# Nanobody substitutions against a Sphingobacterium sigma-24 subunit

The target is the RNA polymerase sigma-24 subunit, ECF subfamily, from Sphingobacterium.

Target sequence: MKQSSIIESLRQENEDGLVAIYRLYNRSLLFFARKYGASVQEAEEVVSEAFLKVWEKRTEFEHLDKIRSFLYVVVKNLCLNRNRKSRFVVQIDDITDYEEVLVEDTDFLMQIVRTELLAQINQEVNLLPEKQKMIFEMSFMEDLTIEQISAKLAMTPNAVYANKSRALTTLRQKLDLKNSCVFLLIFKDLL

Starting nanobody: QVQLQESGGGLVQSGGSLRLSCAASRNISILDSVGWYRQAPGNQRELVASISSLGSISYVDSVKGRFTISRDIAENTVYLQMNSLNPEDTAVYYCKGIEFPGDGVDFYWGKGTQVTVSS

Structure prediction before any mutation:
């Protein structure tokens, strides 16, 4: 569904608009909530709540980018409020409160973009052949050397390197990232 | 699948009260949101009140202070207490559920219950 069709669907109170934005942002928002320490169940709860808030305000959005940003602000605030149990009652009353945060925090907008890329990378890693997935995760998430991975998996260092190289090639192709240095900088910065 | 059934509608005089009930065929906690909508003749359906699984409650401005939504998990029912009714509240009231199962969104509607407020 095109961006303009989604906004029109929401303005007409058509449920297809909610389905479309959920499919666009659910996975990246779950990943984002986990960054703030939410469990899997907590992340699902706060993400669902954020979509319900968009639905309540469905006629108030002018652009899809506003919906995306609103969703991230709501999820962030819900996660932070859960961590501050003694100081807050959860109140999400007005879209304008969150728009002011967005306008004045360009680092937050970049965090959203980086989070969405990281969610796409993680999705593609989970589709890799098992040995390639294990070696990628050990190398980039656990910071293990080829020698350490070789010992853990009882593989030669050359076999470890080949699987790592195949994994990176697959990820570049799937994500249309042709420069491995740019890919690794983005990935490591967001971890 | 969840089936929703409204009850408690009827005819009431202006200033009166009614309590609507929305009974769910399955555990109502499965639904991420349960809400009440109303549709007057010639108008589109409008949201009146909703309650999320986290307990977040929302009302349309025209009913704030007069209507109260609540959830009884043990009875598997969501209620709408409607006080200080006026003729403009006359409508068919529908219960609606929203569920986010995995990557999808499911919507459930009740059949509606008529509320008529006489002057």

All structures and binding effects described here are computed predictions, and none has been measured.

## F100Y/F107G

F100Y/F107G is computed to be strongly unfavorable against the starting design, which remains the parent. In the parent's CDR3, F100 lies against target Y22, S48, F51 and L52, while F107 covers target E15, L18 and V19. The variant cannot be placed reliably. Adding a hydroxyl to one ring and deleting the other could each spoil this largely hydrophobic fit.

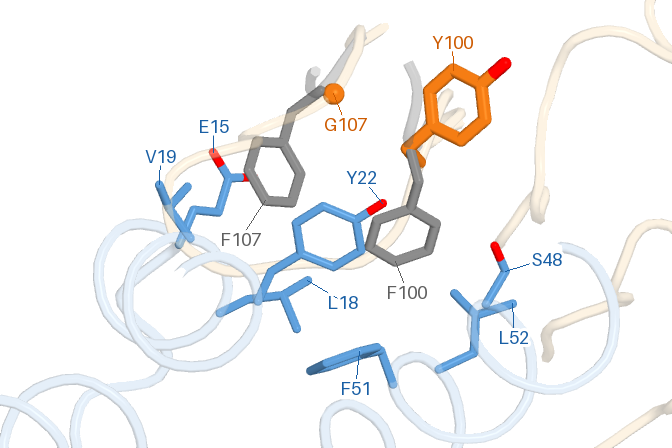
F100Y/F107G laid onto the parent's pose near target L18, V19, Y22 and F51, with old side chains gray, new ones orange and target residues blue. Only one of the repeated predictions is pictured each time, with dashes for its possible hydrogen bonds; the text follows the consensus of the predictions, so the two can differ.

## S33A/D103Y

S33A/D103Y comes out behind in the prediction. Alanine keeps the CDR1 contact with target L52. In CDR3, D103 grazes target Y22, R23 and N26, whereas tyrosine brushes only R23. Framework W109 also loses its hydrogen bond to target E15, but these contacts do not clearly explain the decline.

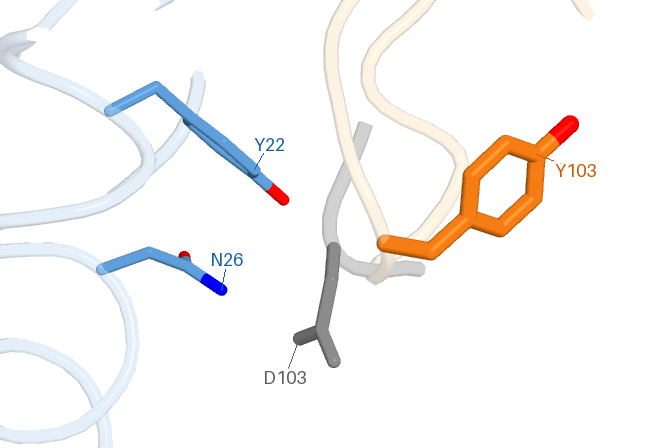
D103Y beside target Y22 and N26.

## S33T/K96Q

With S33T/K96Q, the modelled interaction gets weaker. Threonine still meets target L52, but neutral glutamine gives up the salt bridge between CDR3 K96 and target E15 and only skims target W55. The lost charge pair is the likelier cause, though threonine may contribute.

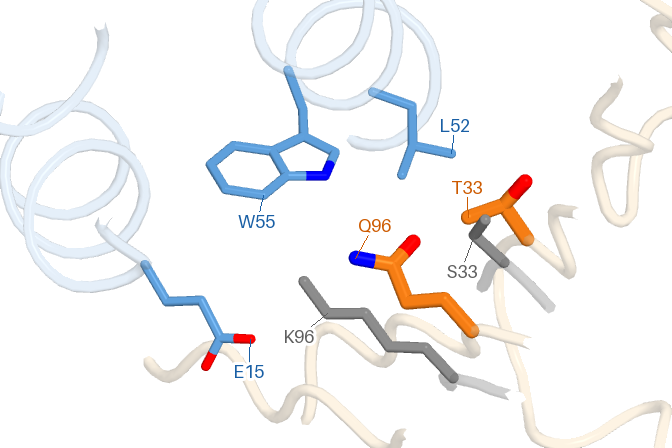
K96Q and S33T with target E15, L52 and W55.

## S50R/L54F

The S50R/L54F variant is less likely to bind, by the model. In CDR2, S50 hardly reaches target E56, while arginine forms salt bridges to target E49 and E56 and contacts L52. However, it also sits near positively charged target K53. Binder F54 keeps target E45 but loses E49, and binder S52 loses its hydrogen bond to E49. Repulsion and disturbed neighbors may outweigh the new salt bridges.

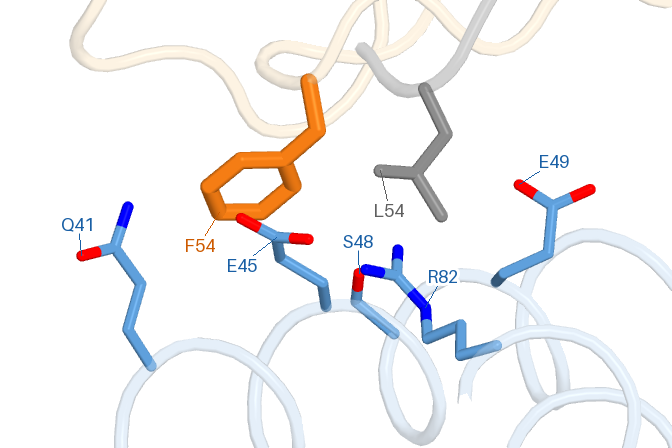
L54F with target E45, S48 and E49.

## L54R/F100Y

L54R/F100Y falls far behind in the prediction. Arginine might seem suited to target E45 and E49, where binder L54 rests, but the model finds no dependable binding arrangement. F100Y has now featured in two large declines, suggesting, without isolating the effect, that the patch around target F51 and L52 tolerates a hydroxyl poorly.

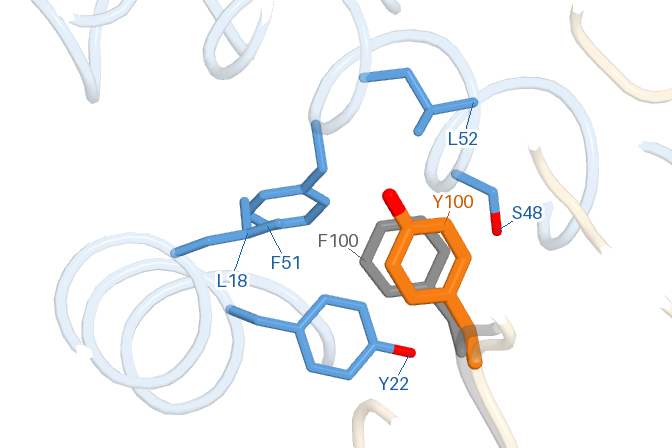
F100Y laid onto the parent's pose among target Y22, S48, F51 and L52.

## S33R/S50D

S33R/S50D makes the modelled interaction much weaker, and the binder's placement becomes uncertain. In the parent, small S33 sits against target L52 and S50 lies near target E56. Arginine plausibly crowds the first site, while aspartate may be repelled at the second.

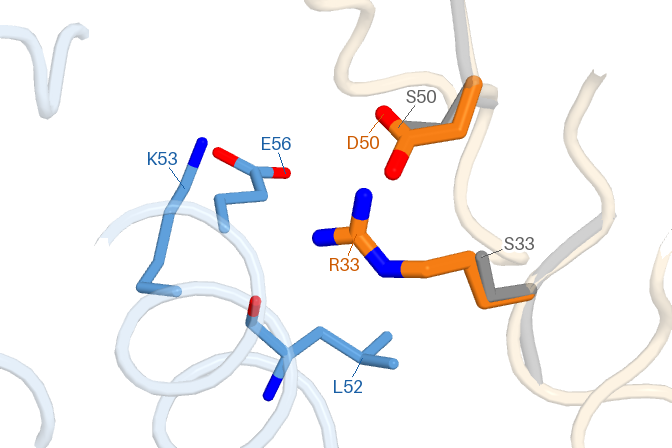
S33R/S50D overlaid on the parent's pose near target L52, K53 and E56.

## G102N/F107L

G102N/F107L is computed to be highly unfavorable, with no trustworthy complex. The parent's G102 hydrogen-bonds through its backbone to target Y22, possibly using a loop shape that glycine adopts more easily. Leucine remains hydrophobic but may not replace the broad ring of F107 across target E15, L18 and V19.

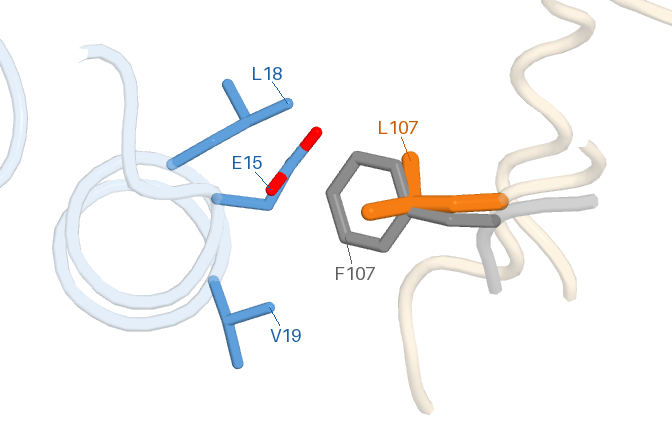
F107L with target E15, L18 and V19.

## F100V/F107N

By the model, F100V/F107N is far less likely to bind, and its position on the target is unresolved. Valine probably cannot span target Y22, F51 and L52 as phenylalanine does, and asparagine offers a polar amide to target L18 and V19. The separate costs are unknown.

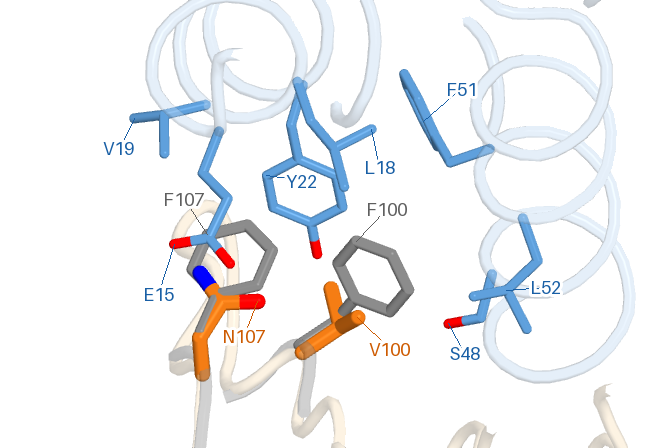
F100V/F107N superimposed on the parent's pose near target L18, V19, Y22, F51 and L52.

## L54Y/S56G

L54Y/S56G comes out far behind in the prediction. Tyrosine contacts target E45 and S48 instead of E45 and E49. Glycine removes the hydrogen bonds from binder S56 to target E49 and K53, and binder S52 also lets go of E49. Losing this hold on the carboxylate is a likely explanation.

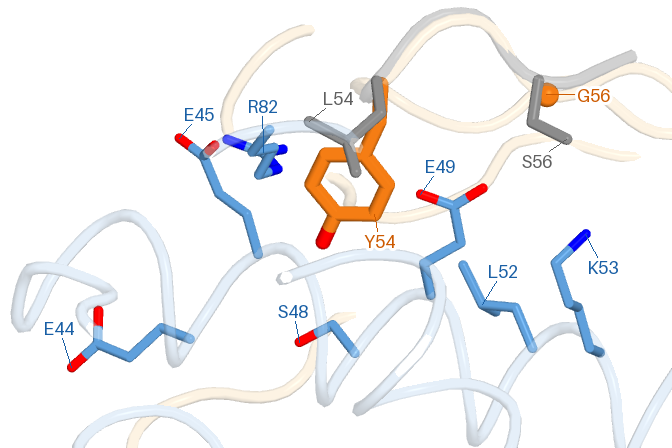
L54Y/S56G with target E45, S48, E49 and K53.

## S58N/D106N

S58N/D106N is computed to be favorable and becomes the parent. In CDR2, S58 scarcely reaches target E56, whereas the longer asparagine rests against it. Binder position 106 makes no consistent contact before or after, although removing its negative charge might help near an acidic surface. Either substitution could be responsible, and the gain comes despite binder W109 losing its hydrogen bond to target E15.

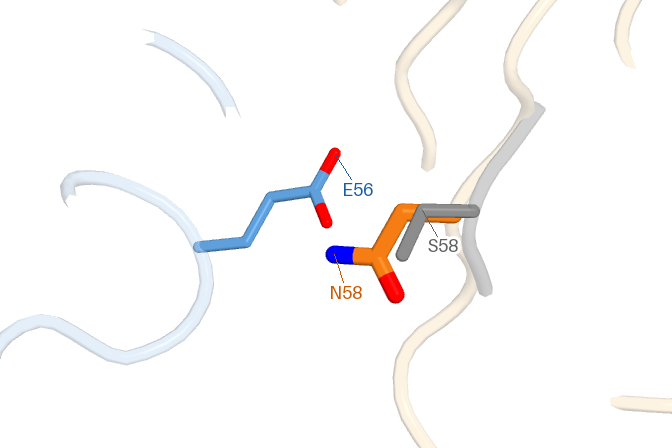
S58N beside target E56.

## S56T/N58K

Relative to the new parent, S56T/N58K weakens the modelled interaction. Threonine preserves the hydrogen bond to target E49, and lysine still lies against target E56, without forming a salt bridge. The contacts leave this result unexplained.

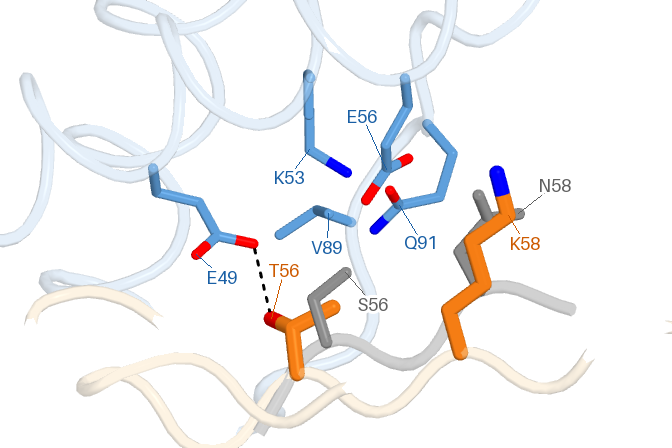
S56T/N58K with target E49, K53 and E56.

## S56R/F107K

The prediction puts S56R/F107K far behind and yields no reliable placement. Arginine replaces a compact hydrogen-bond partner of target E49, and lysine replaces the ring against target E15 and L18. Positive charge near these glutamates apparently cannot make up for the changes in shape and hydrophobic contact.

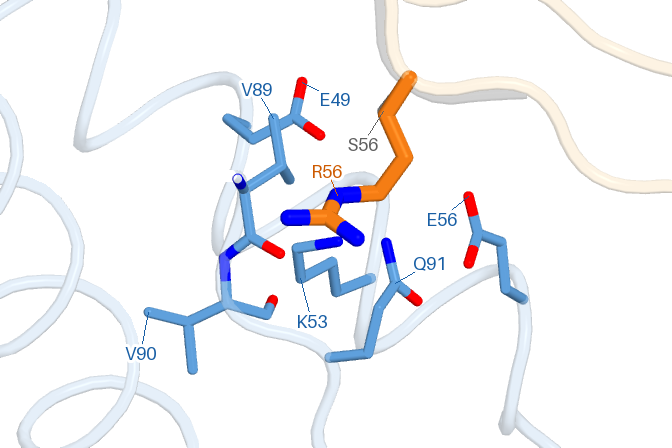
S56R laid onto the parent's pose near target E49, K53 and E56.

## S52A/L54I

S52A/L54I is computed to be unfavorable. Without the serine hydroxyl, binder position 52 loses its hydrogen bond to target E49 and only grazes E49 and L52. Isoleucine retains target E45 and E49 and adds a backbone hydrogen bond with target R87, while binder D32 loses contact with target S48. The missing hydroxyl is the more obvious suspect.

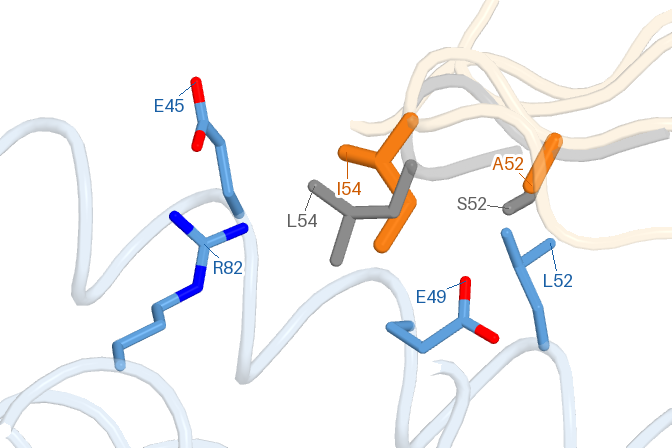
L54I and S52A with target E45, E49 and L52.

## L54M/P101T

With L54M/P101T, the modelled interaction gets stronger, and this variant becomes the parent. Flexible, unbranched methionine keeps target E45 and E49 and also reaches V46. Threonine only brushes target Y22, where proline had no lasting contact, but neighboring G102 and D103 gain backbone hydrogen bonds to target N26 and R23, respectively. Removing proline may let CDR3 settle closer, though the benefit cannot be assigned to either substitution alone.

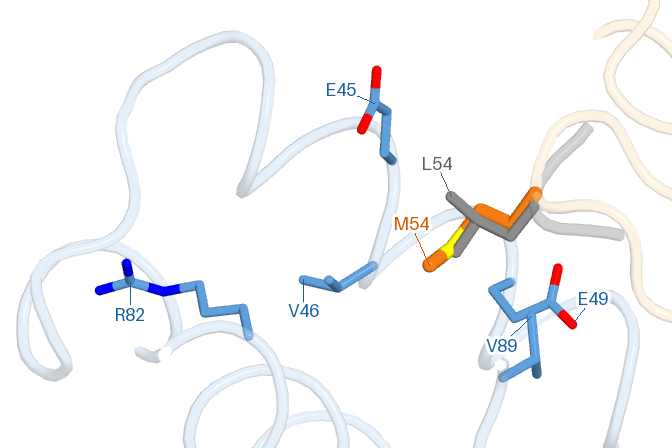
L54M with target E45, V46 and E49.

## N58K/V105L

N58K/V105L is much less likely to bind than this parent, by the model. Binder N58 now hydrogen-bonds to target E56, which lysine hardly touches. In CDR3, leucine keeps the contacts of V105 with target V19 and Y22 and extends to L18, while binder F100 loses L18. The larger side chain may displace its neighbor, adding to the cost of the lost hydrogen bond.

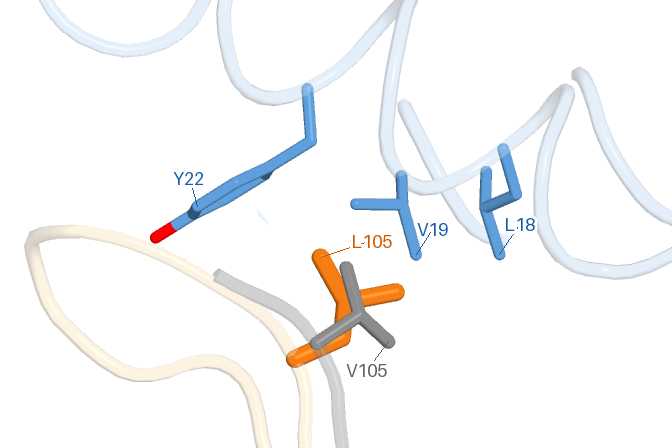
V105L with target L18, V19 and Y22.

## S33I/G104I

S33I/G104I greatly weakens the modelled interaction. Binder I33 still meets target L52, but binder I98 no longer does, which suggests crowding. Binder position 104 stays marginal, yet the backbone hydrogen bonds from G102 and D103 to target N26 and R23 disappear. D103 instead gains a hydrogen bond to target N26 and a salt bridge to target R27, apparently too little to compensate.

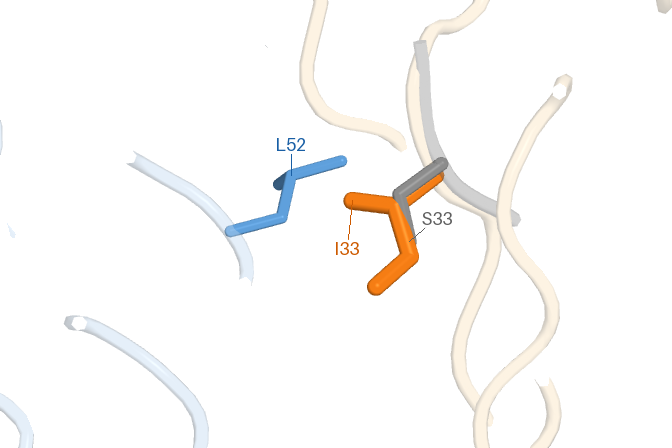
S33I beside target L52.

## L54M/S58N/P101T/D106N

The best design carries L54M/S58N/P101T/D106N. It comes out far ahead of the starting nanobody in the prediction, with a confidently modelled interface on the target's helices.

Final nanobody: QVQLQESGGGLVQSGGSLRLSCAASRNISILDSVGWYRQAPGNQRELVASISSMGSINYVDSVKGRFTISRDIAENTVYLQMNSLNPEDTAVYYCKGIEFTGDGVNFYWGKGTQVTVSS

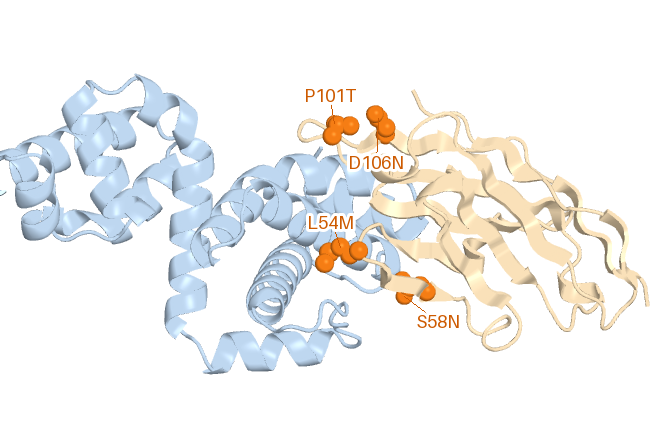
The whole final complex, with the target pale blue, the binder pale orange and the side chains of L54M/S58N/P101T/D106N as orange spheres.

The predictions favor a binder that covers the target's hydrophobic patch with CDR3 and meets the neighboring glutamates with small, neutral polar groups from CDR2. Because substitutions come in pairs, preferences at single positions are inferences.

On the hydrophobic side, binder F100 and F107, supported by I98 and V105, cover target L18, V19, Y22, F51 and L52. Every variant that alters either phenylalanine falls far behind in the prediction. The model also favors binder K96 paired with target E15, serine at 33, and a loop with T101, G102 and G104 that allows backbone hydrogen bonds to target Y22, R23 and N26.

On the acidic side, the predictions favor binder S52 and S56 hydrogen-bonding to target E49, N58 bonding to target E56, and flexible M54 lying across target E45, V46 and E49. They disfavor variants with aromatic rings at binder position 54, added bulk at 33, 104 or 105, or arginine or lysine introduced into CDR2, even though the facing surface is acidic.